User: What kind of surface does the binder cover on this target?

Model: It covers a patch of loops and helices, with both charged and nonpolar side chains, on uroporphyrin-III C-methyltransferase from Alphaproteobacteria. The structures and the effects on binding are all computed by a model, not measured.

User: The target sequence, possibly a single domain, is: MHSPISIGRVYEPSSPDDGLRVLVDRLWPRGLSKNEAAVDLWPKDITPSSELRKLYHSGSMSWDDFYKAYQRELNAADDALQAFEQTVSGRCLRLLTAAKNLERNHAVVLREVLLRRARG

The starting nanobody is: QVQLVESGGGLVQVGGSLRLSCVVSGSVSDDDNMGWYRQAPGKRREMVADINFFGGTIYAGSVKGRFTISRDNAKKTSYLQMNNVKPEDTGVYYCRLIDDDEYWGQGTQVTVSS

The two are predicted to dock like this:
């Protein structure tokens, strides 16, 4: 059995059940002090590239296209993913984002990729 | 205007130690990550180590337990301590800083000889 991976907003209070708190945004959340965030890891190498983030936020790219593009970036970042996976092995994770839509954001894509890699 | 300058590369015997340094000049945000990548001839550049602003570290499996990344935020410097080096550690080592943008050094050669 693999360890649970949950997703939450970085602005929500931390919980003892979070496990490792992993910030998956490229940029630091606006209006949040570093002391208050309780972030354990910030693996920028596996966050969406600045170009991809900007295209999506500008409205130039659909969610489906973003989803596929980010998966391609992650497939190309196998060494960074392996390093991250080894660092967090055996730990529960909470992926944190400033994104308001918790059903359609990059953390959802990353969680899917991490879970798929853990099964295979 | 951000510039990264690596130092400390060179020849090192198998099983030996070497310390790489990377000094960042210019204006960067306080929420950066610093890291090291390497490239051997004929291979793609691979991640070696990353350290976030808070001191959390990530290592490639091939170097875990042998290499240590650290940073001095006051000096805007990252360090890679390489212990028990192996022939497969030979390559060009690149310092990387990532905030909103990505910045790379020119690279420093590390050659592990028997």
């Amino acid at each position: 059995m693999h360890s649970p991976i949950s997703i939450g907003r970085v602005y929500e209070p931390s919980s003892p059940d979070d496990g490792l708190r992993v910030l998956v945004d490229r940029l630091w959340p606006r209006g949040l002090s570093k002391n208050e965030a309780a972030v354990d890891l910030w693996p920028k190498d596996i966050t969406p590239s600045s170009e991809l983030r900007k295209l999506y936020h500008s409205g130039s790219m659909s969610w489906d296209d973003f989803y596929k593009a980010y998966q391609r970036e992650l497939n190309a970042a196998d060494d960074a993913l392996q390093a991250f996976e080894q660092t967090v092995s055996g730990r529960c994770l909470r992926l944190l984002t400033a994104a308001k839509n918790l059903e359609r954001n990059h953390a959802v894509v990353l969680r899917e990729v991490l879970l798929r890699r853990a099964r295979g | 205007q951000v510039q990264l300058v690596e130092s400390g590369g060179g020849l090192v015997q198998v099983g030996g130690s070497l310390r790489l340094s990377c000094v960042v000049s210019g204006s960067v945000s306080d929420d950066d990550n610093m890291g090291w990548y390497r490239q051997a001839p004929g291979k793609r550049r691979e991640m070696v180590a990353d350290i976030n602003f808070f001191g959390g570290t990530i290592y490639a499996g091939s170097v875990k337990g042998r290499f240590t990344i650290s940073r001095d935020n006051a000096k805007k410097t990252s360090y890679l301590q390489m212990n028990n080096v192996k022939p497969e550690d030979t390559g060009v080592y690149y310092c990387r800083l990532i905030d909103d943008d990505e910045y790379w050094g020119q690279g420093t050669q590390v050659t592990v000889s028997s």

Numbering is sequential along each chain, without an antibody scheme. Each step is compared with the parent, the best design so far. Tell me plainly whether D30Y, N33G and Y59L together help or harm binding.

Model: They are predicted to harm it. The first two sit in CDR1 and the third in CDR2. Neither design docks convincingly, so contacts cannot explain the drop. The starting design remains the parent.

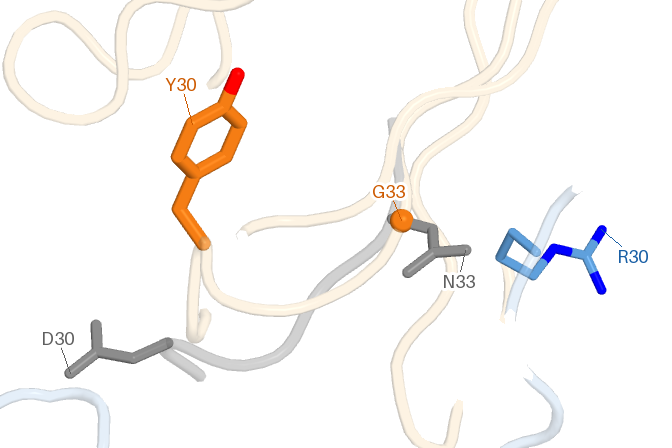
D30Y and N33G near target Arg30, with the old binder laid onto the new pose, old side chains gray, new ones orange and target residues blue. Here and below, any dashes link polar atoms that lie close in one sampled model; the text follows the consensus of the predictions, so the two can differ.

User: Claim: the D99T variant and the parent bind about equally. True or false?

Model: False; the variant is predicted to bind better and becomes the parent. A credible pose emerges, with the backbone of CDR3's Thr99 hydrogen-bonding to target Arg26. That bond needs no particular side chain, so the gain may come from shedding a charge in an acidic loop.

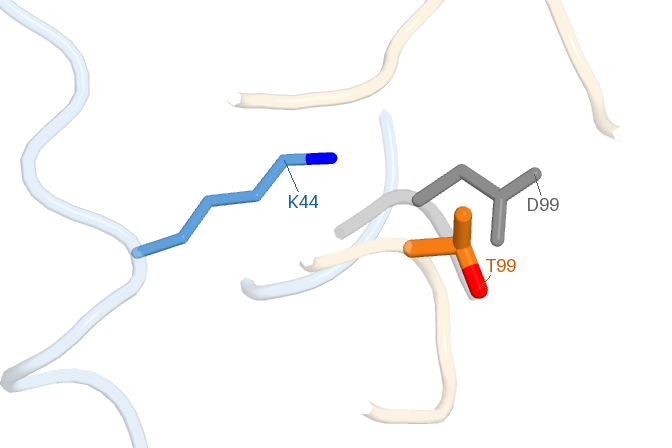
D99T with target Lys44.

User: Imagine changing only I58G. How would affinity compare?

Model: Predicted affinity is far lower. In CDR2, Ile58 rests against target Pro43, Ala83, Phe84 and Thr87. Glycine has no side chain to fill this largely nonpolar patch, which probably explains why the pose becomes unreliable.

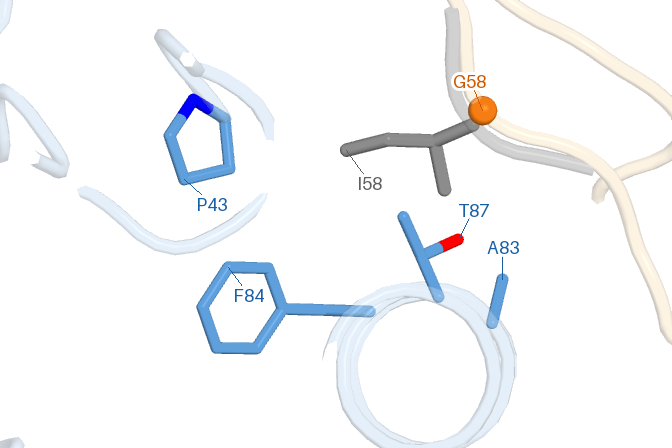
I58G laid onto the parent's pose, with target Pro43, Ala83, Phe84 and Thr87.

User: Give me a call on R96K: keep, cut, or indifferent?

Model: Cut; modelled binding worsens sharply. Arg96 in CDR3 forms a salt bridge with target Asp45, and the variant finds no dependable pose. Lysine keeps the charge, so arginine's reach and broad hydrogen-bonding tip likely matter.

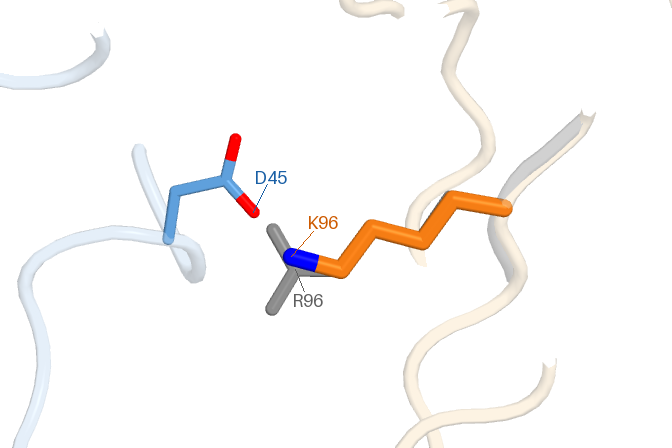
R96K laid onto the parent's pose, with target Asp45.

User: Is it correct that D50G outperforms the parent?

Model: Incorrect; it is predicted to underperform badly. The binder's Asp50, in CDR2, lies near target Asp45, so removing it might have eased repulsion. Instead, the docking turns uncertain. The contacts do not explain this; glycine may loosen the binder's own structure.

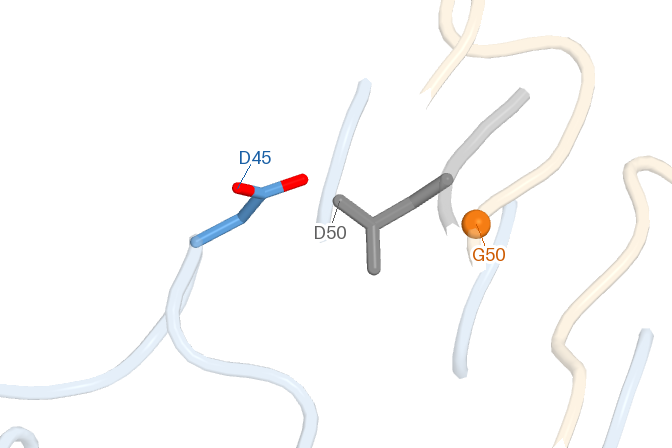
D50G with target Asp45.

User: Would G56K outcompete the parent for the target?

Model: No, the prediction is that it would lose. Gly56 in CDR2 just grazes target Asp40. Lysine could in principle pair with that acid, but no clear pose forms, perhaps because the loop needs glycine's small size or flexibility.

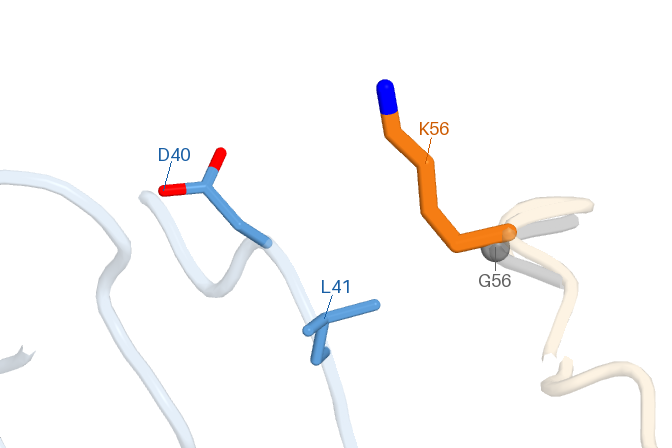
G56K with target Asp40 and Leu41.

User: Does I58M help or harm?

Model: It harms predicted binding, though less than glycine does. Methionine in this CDR2 position still meets target Pro43, Phe84 and Thr87 but loses Ala83. The patch seems to prefer isoleucine's branched shape to a flexible chain.

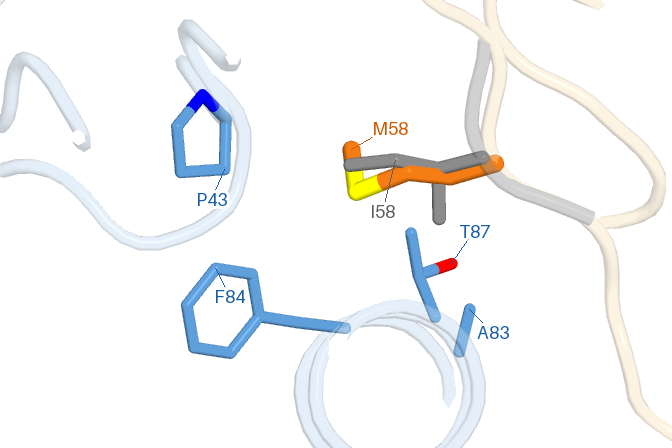
I58M with target Pro43, Ala83, Phe84 and Thr87.

User: True or false: I98T binds about as well as the parent.

Model: False; it is computed to bind worse. Ile98 in CDR3 lies against target Lys44 and hydrogen-bonds to it through the backbone. Threonine is also branched, but smaller and more polar, and the pose becomes doubtful. Nonpolar contact with the lysine's carbon chain may hold the backbone in place.

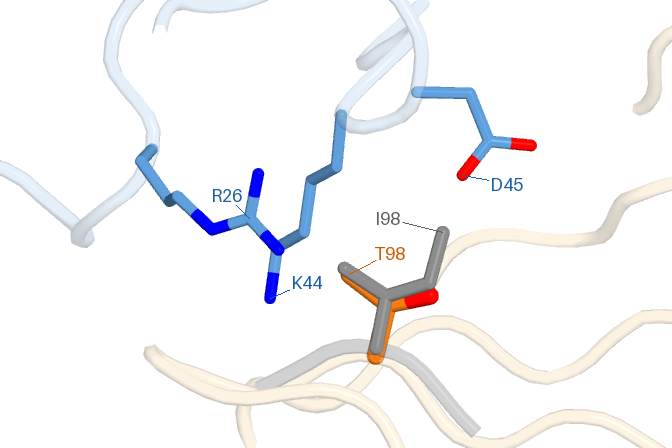
I98T with target Arg26, Lys44 and Asp45.

User: Suppose the parent takes D31E, N33G and I98T. How would affinity compare?

Model: Expected affinity falls steeply, and no reliable pose remains. In the parent's CDR1, Asp31 contacts target Trp28 and Trp42 and makes a backbone hydrogen bond to Lys44. Its neighbor Asn33 bonds to the backbone of target Trp42 and leans on Lys44. The drop exceeds that of I98T alone, suggesting that one or both CDR1 substitutions add harm.

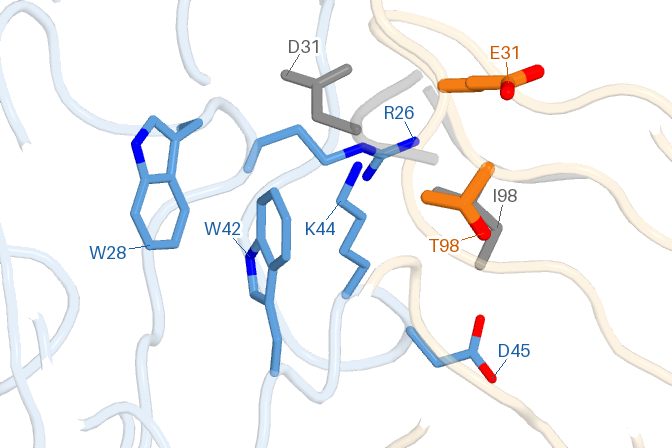
I98T and D31E laid onto the parent's pose, with target Arg26, Trp28, Trp42, Lys44 and Asp45.

User: Keep, cut, or indifferent on Y59A?

Model: Indifferent; predicted binding is flat, so the parent stands. Tyr59 in CDR2 only brushes target Ala83, Gln86 and Thr87. Alanine makes a backbone hydrogen bond to Thr87, while the binder's Phe53 loses contact with target Lys34. The tyrosine ring appears dispensable.

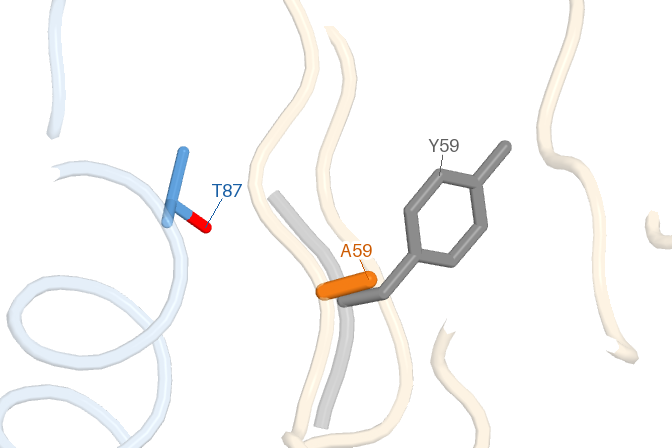
Y59A with target Thr87.

User: Is it right to say T57K outperforms the parent?

Model: Yes, it does in the prediction, and it becomes the parent. Threonine and lysine at this CDR2 position both make only slight contact with target Leu41 and Thr87. Elsewhere, the binder's Lys64 gains a hydrogen bond to the backbone of target Gln86, so the benefit may be indirect.

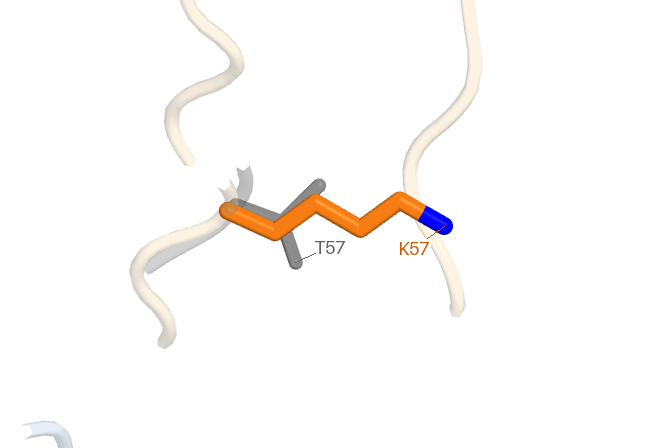
T57K, with no target residue close enough to draw.

User: Would R96P outcompete this parent?

Model: No, it is expected to lose heavily. Proline cannot make Arg96's salt bridge to target Asp45, and it constrains the backbone at the base of CDR3. As with lysine, there is no trustworthy pose, again pointing to a need for arginine.

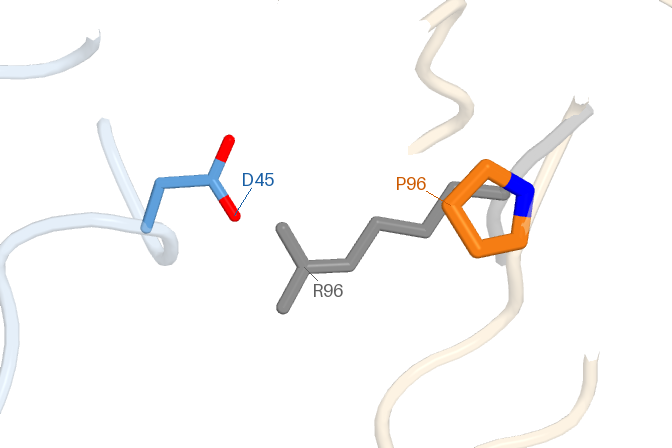
R96P laid onto the parent's pose, with target Asp45.

User: Plainly, does I98Q help or harm?

Model: It does great harm to modelled binding. Glutamine puts a polar amide where CDR3's Ile98 presses on target Lys44, and the pose is no longer credible. It is longer than threonine yet fares worse, so length alone seems no remedy.

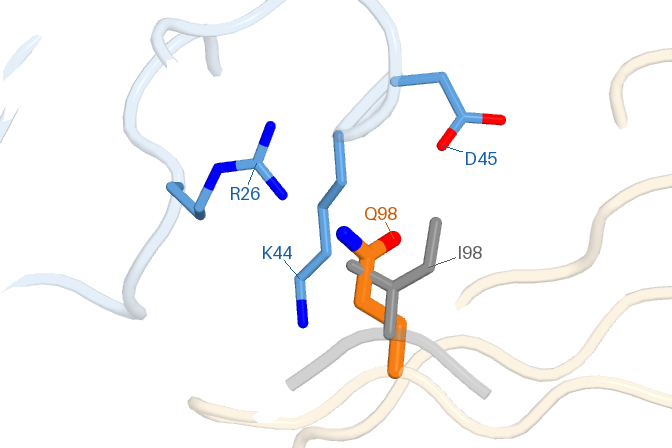
I98Q with target Arg26, Lys44 and Asp45.

User: Claim: I98R and the parent bind about equally. True or false?

Model: False; its predicted binding is far worse, with no settled pose. Arginine brings a positive charge beside target Lys44, possibly adding repulsion. All three replacements for Ile98 are more polar and lack its shape, so a snug nonpolar fit is the likely requirement.

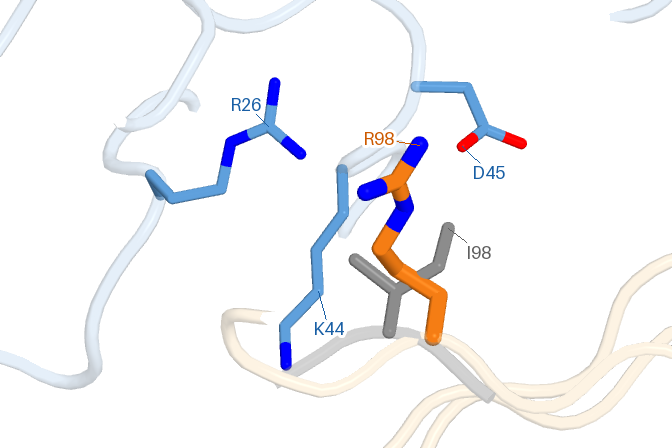
I98R with target Arg26, Lys44 and Asp45.

User: Imagine D31P, Y59F and D101N together. What happens to affinity?

Model: Computed affinity is lower. In CDR1, Pro31 gives up aspartate's contacts with target Trp28, Trp42 and Lys44. In CDR3, Asn101 loses light contact with target Arg26 and Ser50, while Thr99 and Asp100 lose their backbone bonds to Arg26.

There are gains: the binder's Phe59 makes a backbone bond to target Thr87, and its Asp32 meets target Trp42 and forms a salt bridge with Lys44. The losses apparently outweigh them, but no single substitution can be blamed.

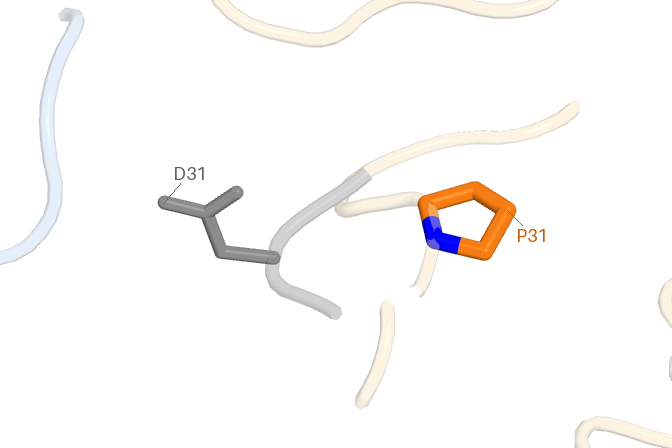
D31P, with the old binder laid onto the new pose and no target residue close enough to draw.

User: What is your call on D100L?

Model: Cut; predicted binding drops sharply. Asp100 in CDR3 forms salt bridges with target Arg53 and Lys54, hydrogen-bonds to Ser50, contacts Leu27 and makes backbone bonds to Arg26 and Ser50. Leucine offers that basic pocket neither charge nor side-chain hydrogen bonds, which probably accounts for the loss of a clear pose.

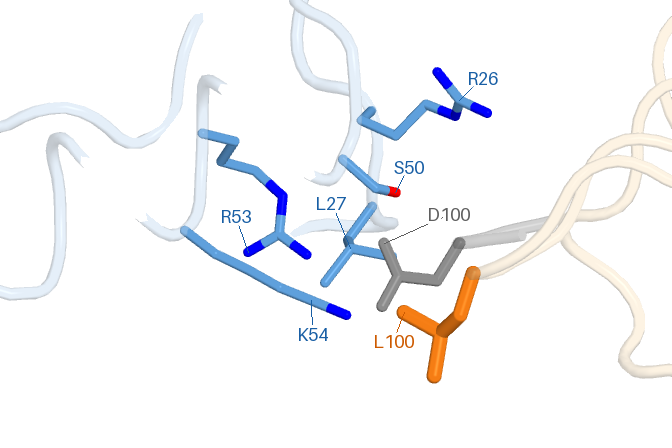
D100L laid onto the parent's pose, with target Arg26, Leu27, Ser50, Arg53 and Lys54.

User: Is it correct that D32G, N52S and E102D together outperform the parent?

Model: Correct, by a wide predicted margin, and this becomes the parent. In CDR3, Asp102 forms a salt bridge with target Arg26, which glutamate only skimmed. In CDR2, Ser52 touches target Trp42 more lightly than asparagine did, while Phe54 settles against target Asp40, Leu41 and Trp42. CDR1's Gly32, like aspartate before it, hardly meets target Lys44.

The binder's Asp50 is no longer close to target Asp45, although its Asp31 loses target Trp28 and its Lys64 loses target Gln86. Smaller side chains may let the loops seat better, but this step cannot apportion credit.

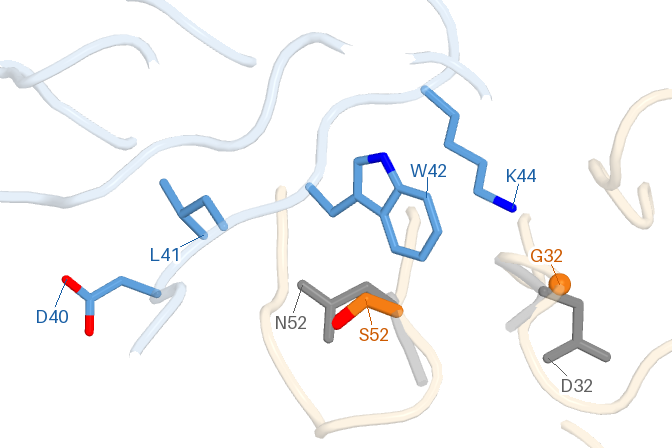
N52S and D32G with target Asp40, Leu41, Trp42 and Lys44.

User: Would D102E outcompete that parent?

Model: Plausibly not; they look evenly matched in the model, so the parent stands. Either acid at this CDR3 position pairs with target Arg26. The binder's Asp30 and Asp31 gain salt bridges to target Lys34, while its Met47 loses target Ala83. Since this reversal leaves the outcome unchanged, the preceding gain probably comes from D32G, N52S or both.

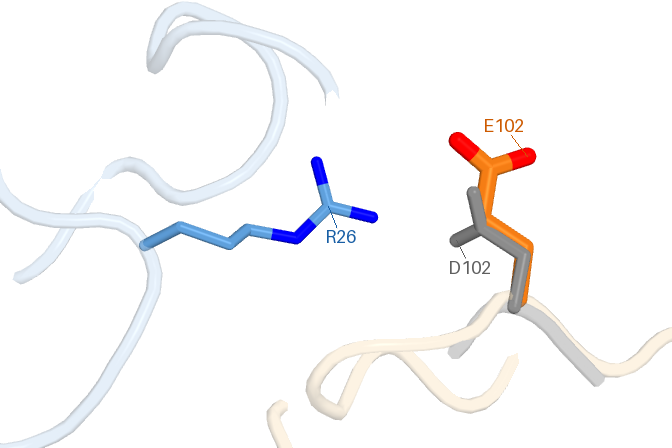
D102E with target Arg26.

User: Which design is best overall?

Model: The one carrying D32G, N52S, T57K, D99T and E102D. It is predicted to bind far better than the start, with a confidently modelled interface: QVQLVESGGGLVQVGGSLRLSCVVSGSVSDDGNMGWYRQAPGKRREMVADISFFGGKIYAGSVKGRFTISRDNAKKTSYLQMNNVKPEDTGVYYCRLITDDDYWGQGTQVTVSS

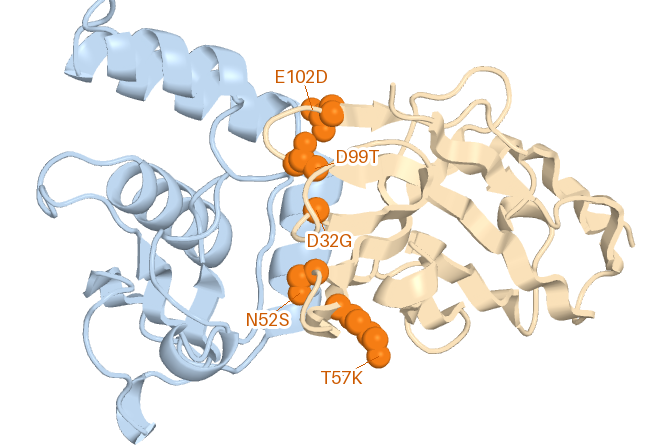
The whole final complex, with the target pale blue, the binder pale orange and side chains that differ from the start as orange spheres.

User: What does this target want from a binder?

Model: The predictions favor matched charges around nonpolar packing. In CDR3, that means Asp100 facing target Arg53 and Lys54, either acid at 102 facing target Arg26, and Ile98 against target Lys44. They also favor Arg96, which pairs with target Asp45 in earlier parents, and threonine over aspartate at 99.

In CDR2, branched Ile58 suits the patch around target Pro43 and Phe84, while the binder's Phe53 and Phe54, never varied, cover target Trp28 and Trp42. CDR1's Asp31 and Asn33 hold target Trp42 and Lys44, though neither is changed alone. From the framework, Tyr37, Met47 and Gly61 hydrogen-bond to target Asp45, Asp79 and Gln86, respectively.

On the binder, the predictions favor Lys57 and the pairing of Gly32 with Ser52, and they tolerate alanine at 59. They argue against polar residues at 98, leucine at 100, lysine or proline at 96, glycine or methionine at 58, lysine at 56 and glycine at 50.